The target was a stress-response A/B barrel domain-containing protein from Piloderma croceum, and the binder was an antibody Fv.

Target sequence: MSQPVNHIVWFKYKDGVDEPTRQSIFDAFLKLKEACILKEAFEGLPVTNLPYIWDIRAGHQSSKEPIAADIDDVFIVIFPTEQHRDYYVQVDDAHANFVKEYMVGKVDALVADFENADAPPSQESRKCGG

Starting Fv: VH: QVQLQESGPGLVKPSETLSLTCSVSGASDFGGFWIWIRQPAGKGLEWIGRFILFYPPYYNPSLRSRVTMSVDTSKNQFSLKLTSVTAADTAVYYCARGEFGAKLLGAVEYWGQGTLVTVSS VL: DIQMTQSPATLSASVGDRVSITCRASQSISNILAWYQQKPGKAPKLLIYKASNLHSGVPSRFSGSGSGSEFTLTISSLQPDDFAIYYCQQTYKSPDTFGQGTKVEIK

Co-folded model of the target and the binder:
Amino acid sequence: MSQPVNHIVWFKYKDGVDEPTRQSIFDAFLKLKEACILKEAFEGLPVTNLPYIWDIRAGHQSSKEPIAADIDDVFIVIFPTEQHRDYYVQVDDAHANFVKEYMVGKVDALVADFENADAPPSQESRKCGG
Amino acid sequence: QVQLQESGPGLVKPSETLSLTCSVSGASDFGGFWIWIRQPAGKGLEWIGRFILFYPPYYNPSLRSRVTMSVDTSKNQFSLKLTSVTAADTAVYYCARGEFGAKLLGAVEYWGQGTLVTVSS
Amino acid sequence: DIQMTQSPATLSASVGDRVSITCRASQSISNILAWYQQKPGKAPKLLIYKASNLHSGVPSRFSGSGSGSEFTLTISSLQPDDFAIYYCQQTYKSPDTFGQGTKVEIK
């Protein structure tokens, strides 16, 4: 059974990228939720021609902790399955165009993907201590 | 036109590290799949791994413990390191490029001319 | 890993012949299959992508067909330039494995 994938992206804008450009990059990233569609058969995914990203949450780095990462913006993209994440990375034309037009030469990025860790079943928790 | 050229030592001693560099010209960026493929003499093609800008490389599981790929976009260079080599690693090594996205679906459009690496004492 | 098996391993033919090479995947790969031509001492050259799409600059005598787990490369009228080794490759699921190759040689 496939699980949702959390795809976290941290942007650090390169020197010389001004605030209007940063805003256009941010807005373009958010538009991917609607623009990324299933239009090719890939890894068992159906061709629906519909959006497949569950959610994109985004914001400006606002941590004041001394160990806060030196990054400007954070994006969390939530995929239904790892196959959808693979489609996004390898196949999706809207994502590919975003990388080429908005990221290359303009941002440094870090990426982390994970599925939520399973918690013990509620029934099991009650049995053990609950 | 995208052009790829492999360079590096043609002879590597057993147990040492094979290091290759792919010089890229004619491409404006590194948006796509960047791939290393090798071919032992008289044998078929073996996919070593791929790099997609901003993502960790994916390596063939058969080689994963010994392989590292990296890119230097300021020099337009894409590199391969393979550690602890043996005679079995003797092959022609190709750097290659494919476009990501729906058009080619990862098919390899551009190939370097290949460079022979011989692992011998 | 998805295994790609080509047949035949070697194919002897004359100029003008129609030849076909098959490639089988160990599981369904939809249409995410490419064909390459390799001549001695040269890098492979992309012929077909997405099972049936002819890459730019490739002669129209080359065609591809199939989906799922069985694919065919066809050369409708073999030319002297077509004697080479042909490889299929899946890029459906990494590692992006190749078939073992089919050598097309002069009868």

Residues are numbered sequentially along each chain. The site comprised a helical stretch around target Q90, the loop around E40, and a neighbouring patch including H7, M103 and V111. Heavy-chain CDR-H3 lay against the helical stretch, CDR-H2 covered the patch, and the light chain met the loop. All structures and binding changes were computed predictions, with nothing measured in the lab.

## Variant 1

Heavy-chain G101->D was predicted to weaken binding. The glycine had formed a backbone hydrogen bond with target Q90, whereas the variant could not be placed reliably on the target. This tight approach may leave little room for a side chain, particularly an acidic one near target D93.

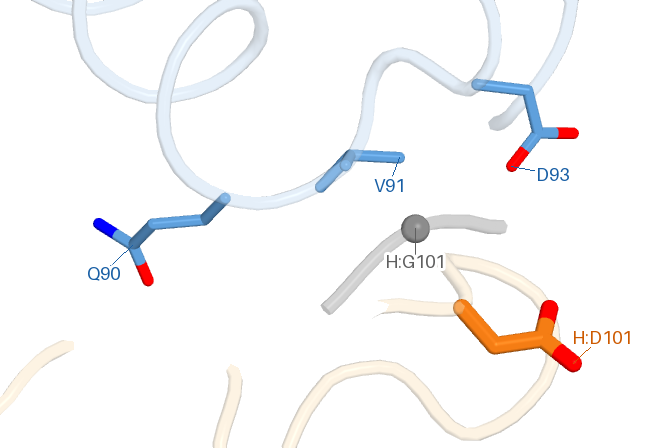
Heavy-chain G101->D overlaid on the earlier pose near target Q90, V91 and D93, with the old residue gray, the new orange and the target blue. Here and below, any dashes link polar atoms that lie close in one sampled model; the text counts only contacts that most of the models share.

## Variant 2

Heavy-chain F100->L and L105->G together gave a large predicted gain and became the incumbent. F100 had packed against target Q90, A96 and V99, while leucine only grazed V89, Q90 and A96. Position 105 lost its contact with target V91, and light-chain K93 gained one with target E43. Less bulk may have let CDR-H3 settle better, but neither mutation was tested alone.

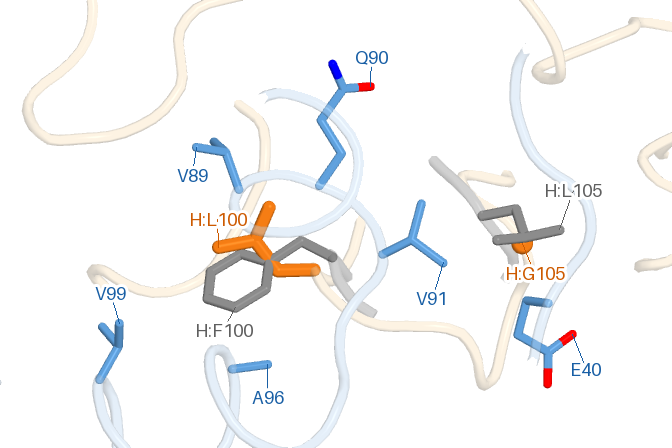
Heavy-chain F100->L and L105->G near target V89, Q90, V91, A96 and V99.

## Variant 3

Heavy-chain Y55->H left predicted binding essentially unchanged and was not kept. Tyrosine had hydrogen-bonded to target H7 and packed against H7, V89 and V111. Histidine retained only the V89 contact, suggesting that the others contributed little.

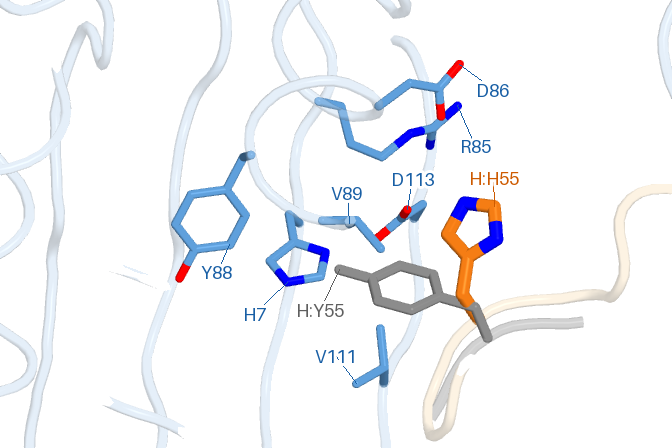
Heavy-chain Y55->H near target H7, V89 and V111.

## Variant 4

Heavy-chain A102->P produced a poorer predicted binder. Alanine had touched target E40 and made backbone hydrogen bonds to V91 and D93. Proline packed against E40 and D93 but lost those bonds, probably in part because it has no amide hydrogen to donate. Heavy-chain Y55 also lost contact with target V111.

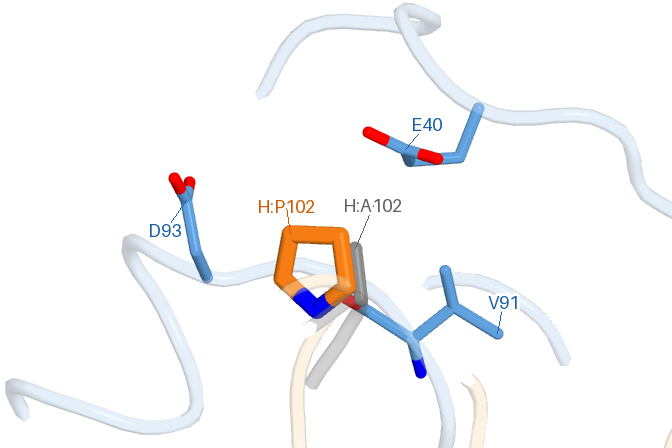
Heavy-chain A102->P beside target E40, V91 and D93.

## Variant 5

Heavy-chain L100->D was predicted to destabilize the complex substantially. Leucine's light contacts with target V89, Q90 and A96 gave way to packing on A96 alone, while heavy-chain F54 gained target V99. The likely cost was stripping water from a carboxylate in largely nonpolar surroundings.

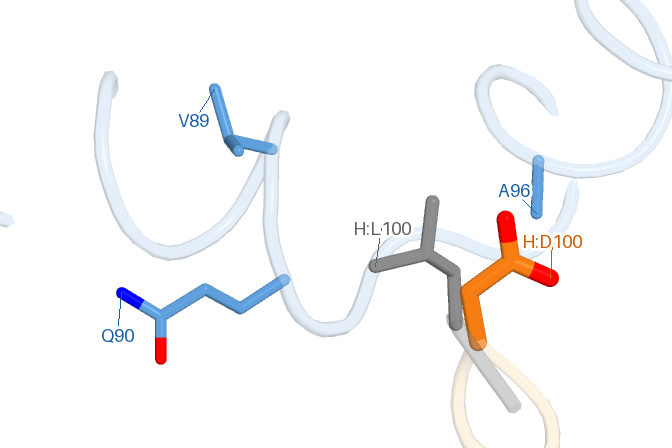
Heavy-chain L100->D beside target V89, Q90 and A96.

## Variant 6

Combining heavy-chain F30->W and G101->P gave a predicted loss. Neither aromatic residue at position 30 touched the target consistently. P101 packed against target V91, D93 and A96 but gave up the backbone bond to Q90, and heavy-chain A102 lost its bond to V91 and its contact with E40. A distorted CDR-H3 backbone was a plausible cause, although the mutations were not separated.

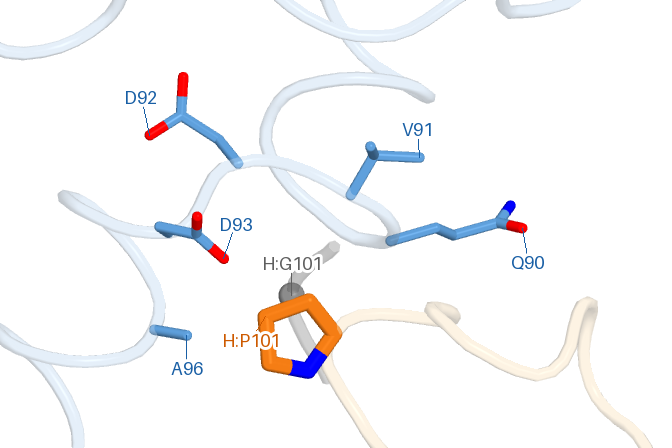
Heavy-chain G101->P near target Q90, V91, D93 and A96.

## Variant 7

Heavy-chain F30->A with light-chain S30->T was predicted to weaken binding. The alanine gained a contact with target V104, and the threonine packed against target A41, which serine had only brushed. Heavy-chain F33 lost target Q90. These contacts did not clearly explain the result or implicate either mutation.

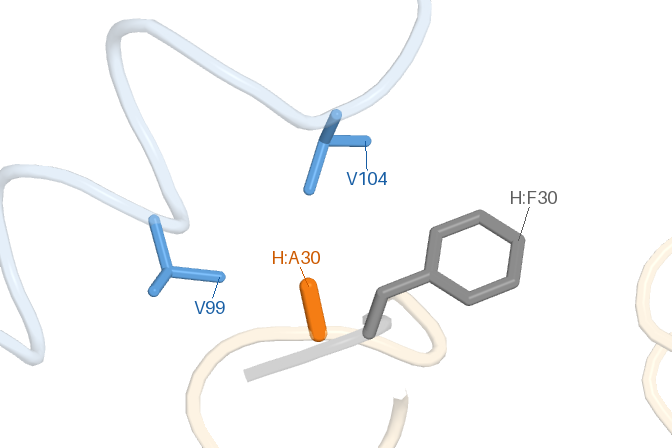
Heavy-chain F30->A near target V99 and V104.

## Variant 8

Heavy-chain F30->R made no appreciable difference to predicted binding, and the incumbent stood. Phenylalanine had lacked a stable target contact, and arginine merely skimmed target K100 and V104, consistent with a peripheral position. Heavy-chain F33 and Y55 lost target Q90 and V111, respectively, at no evident net cost.

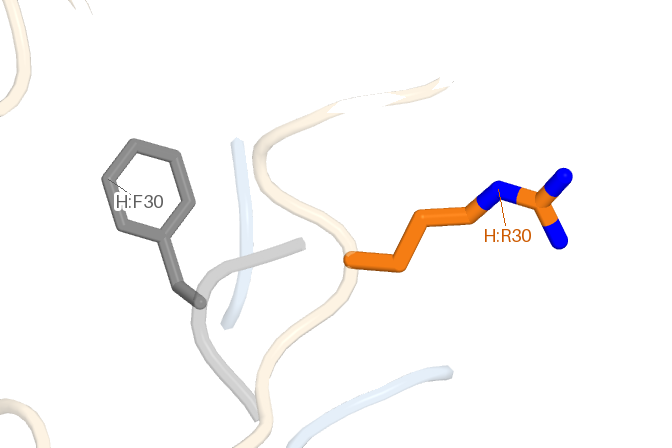
Heavy-chain F30->R with the old binder overlaid on the new pose, and no target residue near enough to draw.

## Variant 9

Heavy-chain A102->T yielded a better predicted binder and was carried forward. Threonine gave up alanine's backbone bond to target V91 but kept the one to D93. It added a side-chain hydrogen bond to D93 and extended its packing from E40 to K39 and D93. Its hydroxyl and methyl groups apparently suited this polar niche. Light-chain I32 also gained target E40, and light-chain Y92 formed a backbone bond with target E43.

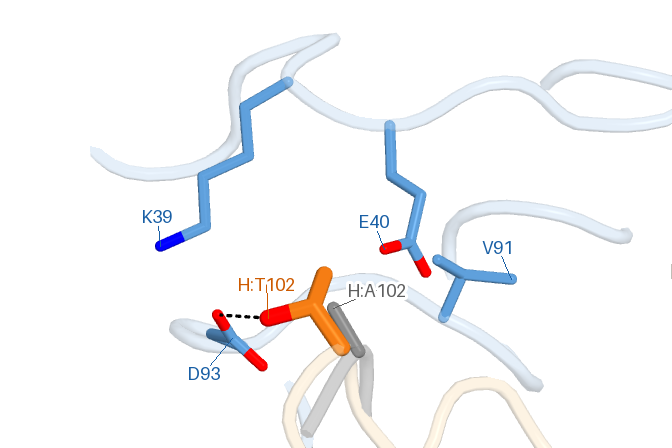
Heavy-chain A102->T among target K39, E40, V91 and D93.

## Variant 10

Heavy-chain G106->R was predicted to strengthen binding and became the new incumbent. Where glycine had made no lasting contact, arginine formed a salt bridge with target E40 and packed against V91. A long side chain with a positive tip fitted this pairing of a nonpolar and an acidic residue, which probably outweighed the lost contact between heavy-chain I52 and target Q90.

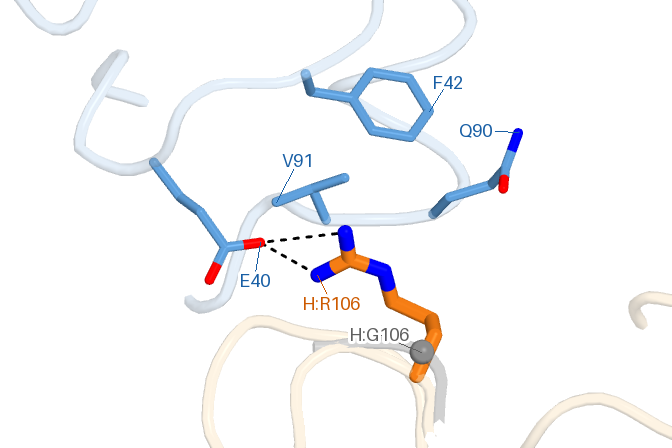
Heavy-chain G106->R near target E40, F42, Q90 and V91.

## Variant 11

Heavy-chain F54->G was neutral for predicted binding and was not adopted. The ring had packed against target V99, M103 and A109, whereas glycine scarcely reached V111. Heavy-chain F30 gained contacts with target V99 and V104, which may have compensated both for the missing ring and for the loss of heavy-chain R50's hydrogen bond to target Q90.

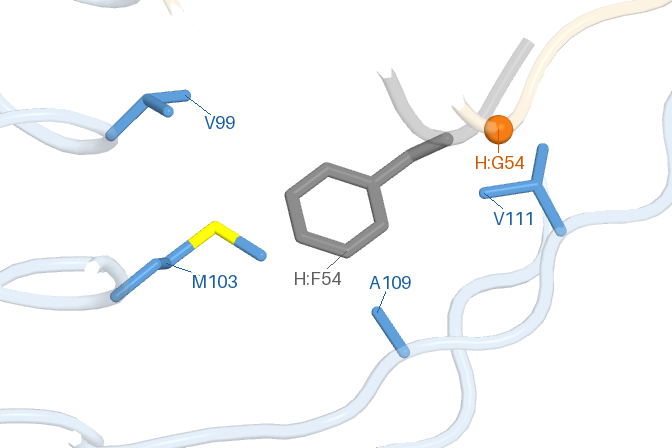
Heavy-chain F54->G near target V99, M103, A109 and V111.

## Variant 12

Light-chain Y92->D resulted in a predicted loss. Tyrosine had packed along target A41, F42 and E43 and hydrogen-bonded to the backbone of E43 and G44. Aspartate made only glancing contact and lost the bonds. It was probably too short to cover the loop, and its charge may have been repelled by E43.

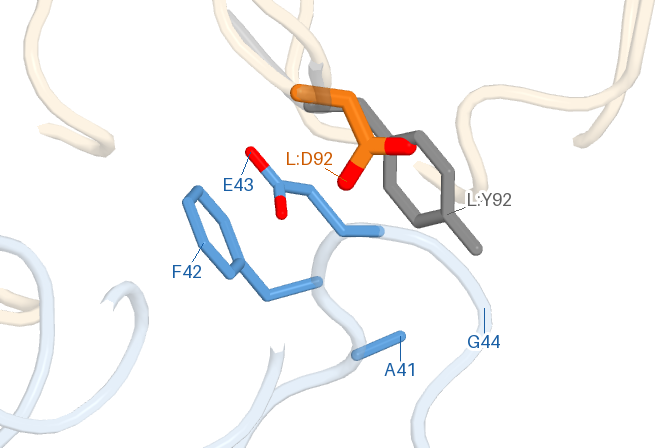
Light-chain Y92->D against target A41, F42, E43 and G44.

## Variant 13

Heavy-chain L100->W with T102->A produced a poorer predicted binder. Tryptophan traded leucine's contact with target Q90 for packing on H95, A96, V99 and K100 and a hydrogen bond to the V89 backbone. However, heavy-chain G101 and R50 lost their bonds to Q90, suggesting crowding. Alanine regained the backbone bond to target V91 but lacked threonine's side-chain bond to D93. Since this reversed an earlier gain, tryptophan's own effect remained uncertain.

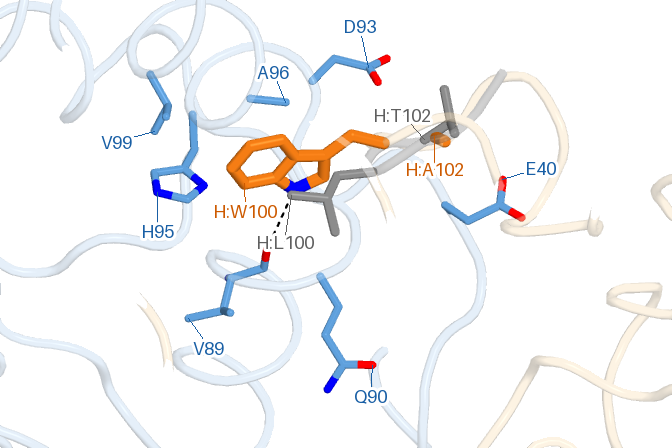
Heavy-chain L100->W and T102->A near target E40, V89, Q90, D93, A96 and V99.

## Variant 14

Heavy-chain L100->E with R106->Y caused a large predicted loss. Leucine had packed against target Q90 and arginine had engaged E40 and V91, but the variant had no trustworthy pose for comparison. Either mutation could have contributed: glutamate repeated the charge of L100->D, and tyrosine could not form the salt bridge.

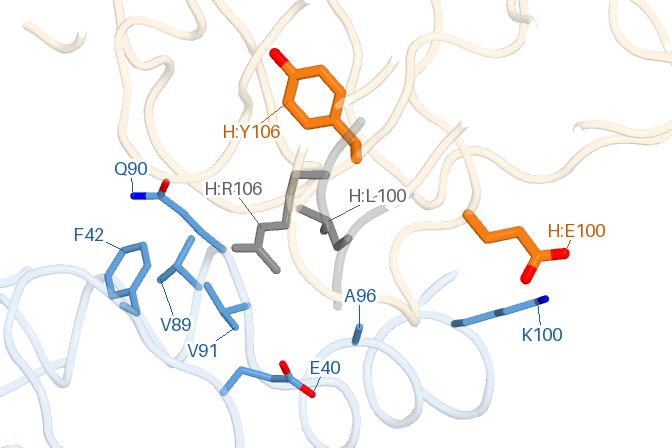
Heavy-chain L100->E and R106->Y near target E40, Q90, V91 and A96.

## Variant 15

Heavy-chain T102->S was predicted to destabilize the complex. Serine kept the hydrogen bonding to target D93 and recovered the backbone bond to V91, but no longer packed against K39 or D93. Heavy-chain R50 also lost its bond to target Q90. The hydroxyl alone thus seemed insufficient, pointing to a role for threonine's methyl group.

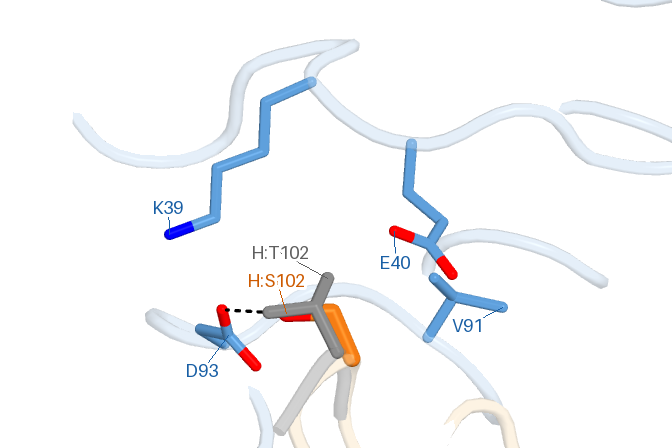
Heavy-chain T102->S among target K39, E40, V91 and D93.

## Variant 16

Heavy-chain R106->Q was predicted to weaken binding. Glutamine replaced the salt bridge to target E40 and the packing on V91 with a hydrogen bond to the Q90 backbone. Heavy-chain R50 lost its bond to Q90 and light-chain Y92 its bond to target E43, although heavy-chain T102 gained one to V91. A neutral amide apparently could not match arginine's charge and reach.

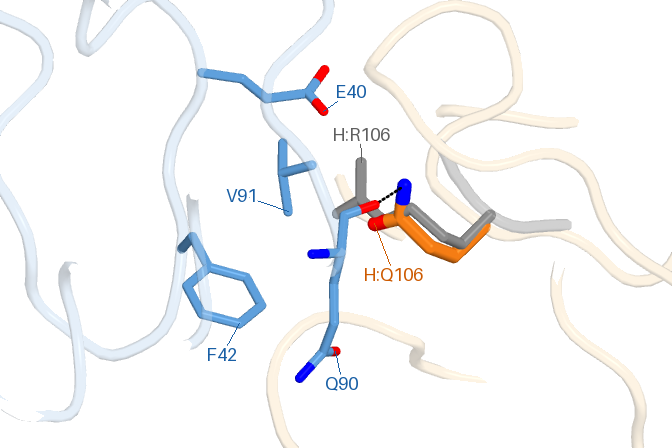
Heavy-chain R106->Q near target E40, F42, Q90 and V91.

## Final design and requirements of the site

Variant 10 was the best design overall, carrying heavy-chain F100->L, A102->T, L105->G and G106->R. It was a much better predicted binder than the starting Fv, and its interface was modelled with confidence.

Final Fv: VH: QVQLQESGPGLVKPSETLSLTCSVSGASDFGGFWIWIRQPAGKGLEWIGRFILFYPPYYNPSLRSRVTMSVDTSKNQFSLKLTSVTAADTAVYYCARGELGTKLGRAVEYWGQGTLVTVSS VL: DIQMTQSPATLSASVGDRVSITCRASQSISNILAWYQQKPGKAPKLLIYKASNLHSGVPSRFSGSGSGSEFTLTISSLQPDDFAIYYCQQTYKSPDTFGQGTKVEIK

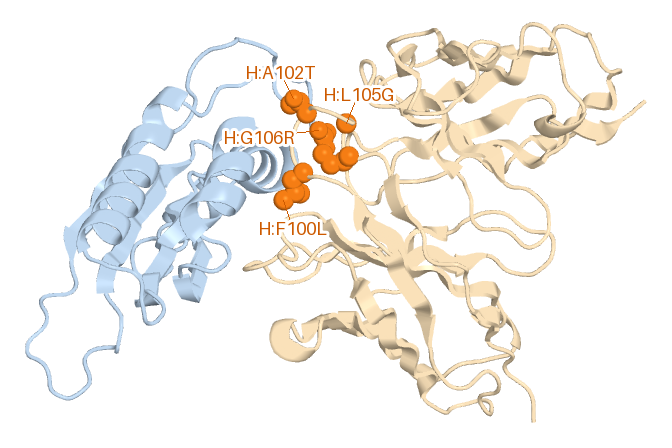
The final complex, with the target pale blue, the binder pale orange and side chains that differ from the start as orange spheres.

The predictions favored an interface carried by CDR-H3 and supported by the light chain. On the heavy chain, they favored glycine at 101 for backbone bonding to target Q90, threonine at 102 to bond with D93 and pack against K39 and E40, and arginine at 106 to span V91 and E40. Moderately sized, nonpolar leucine at 100 was preferred in combination with glycine at 105. At light-chain 92, tyrosine suited the target loop from A41 to G44. Heavy-chain 30, 54 and 55 each tolerated a substitution without gain.

The predictions disfavored acidic residues at heavy-chain 100 and 101 and light-chain 92, proline at heavy-chain 102 and probably 101, and any trimming of threonine 102 or removal of the charge at 106. Side chains that matched the local chemistry while preserving CDR-H3's backbone bonds to target Q90 and D93 fared better than those that simply added contacts.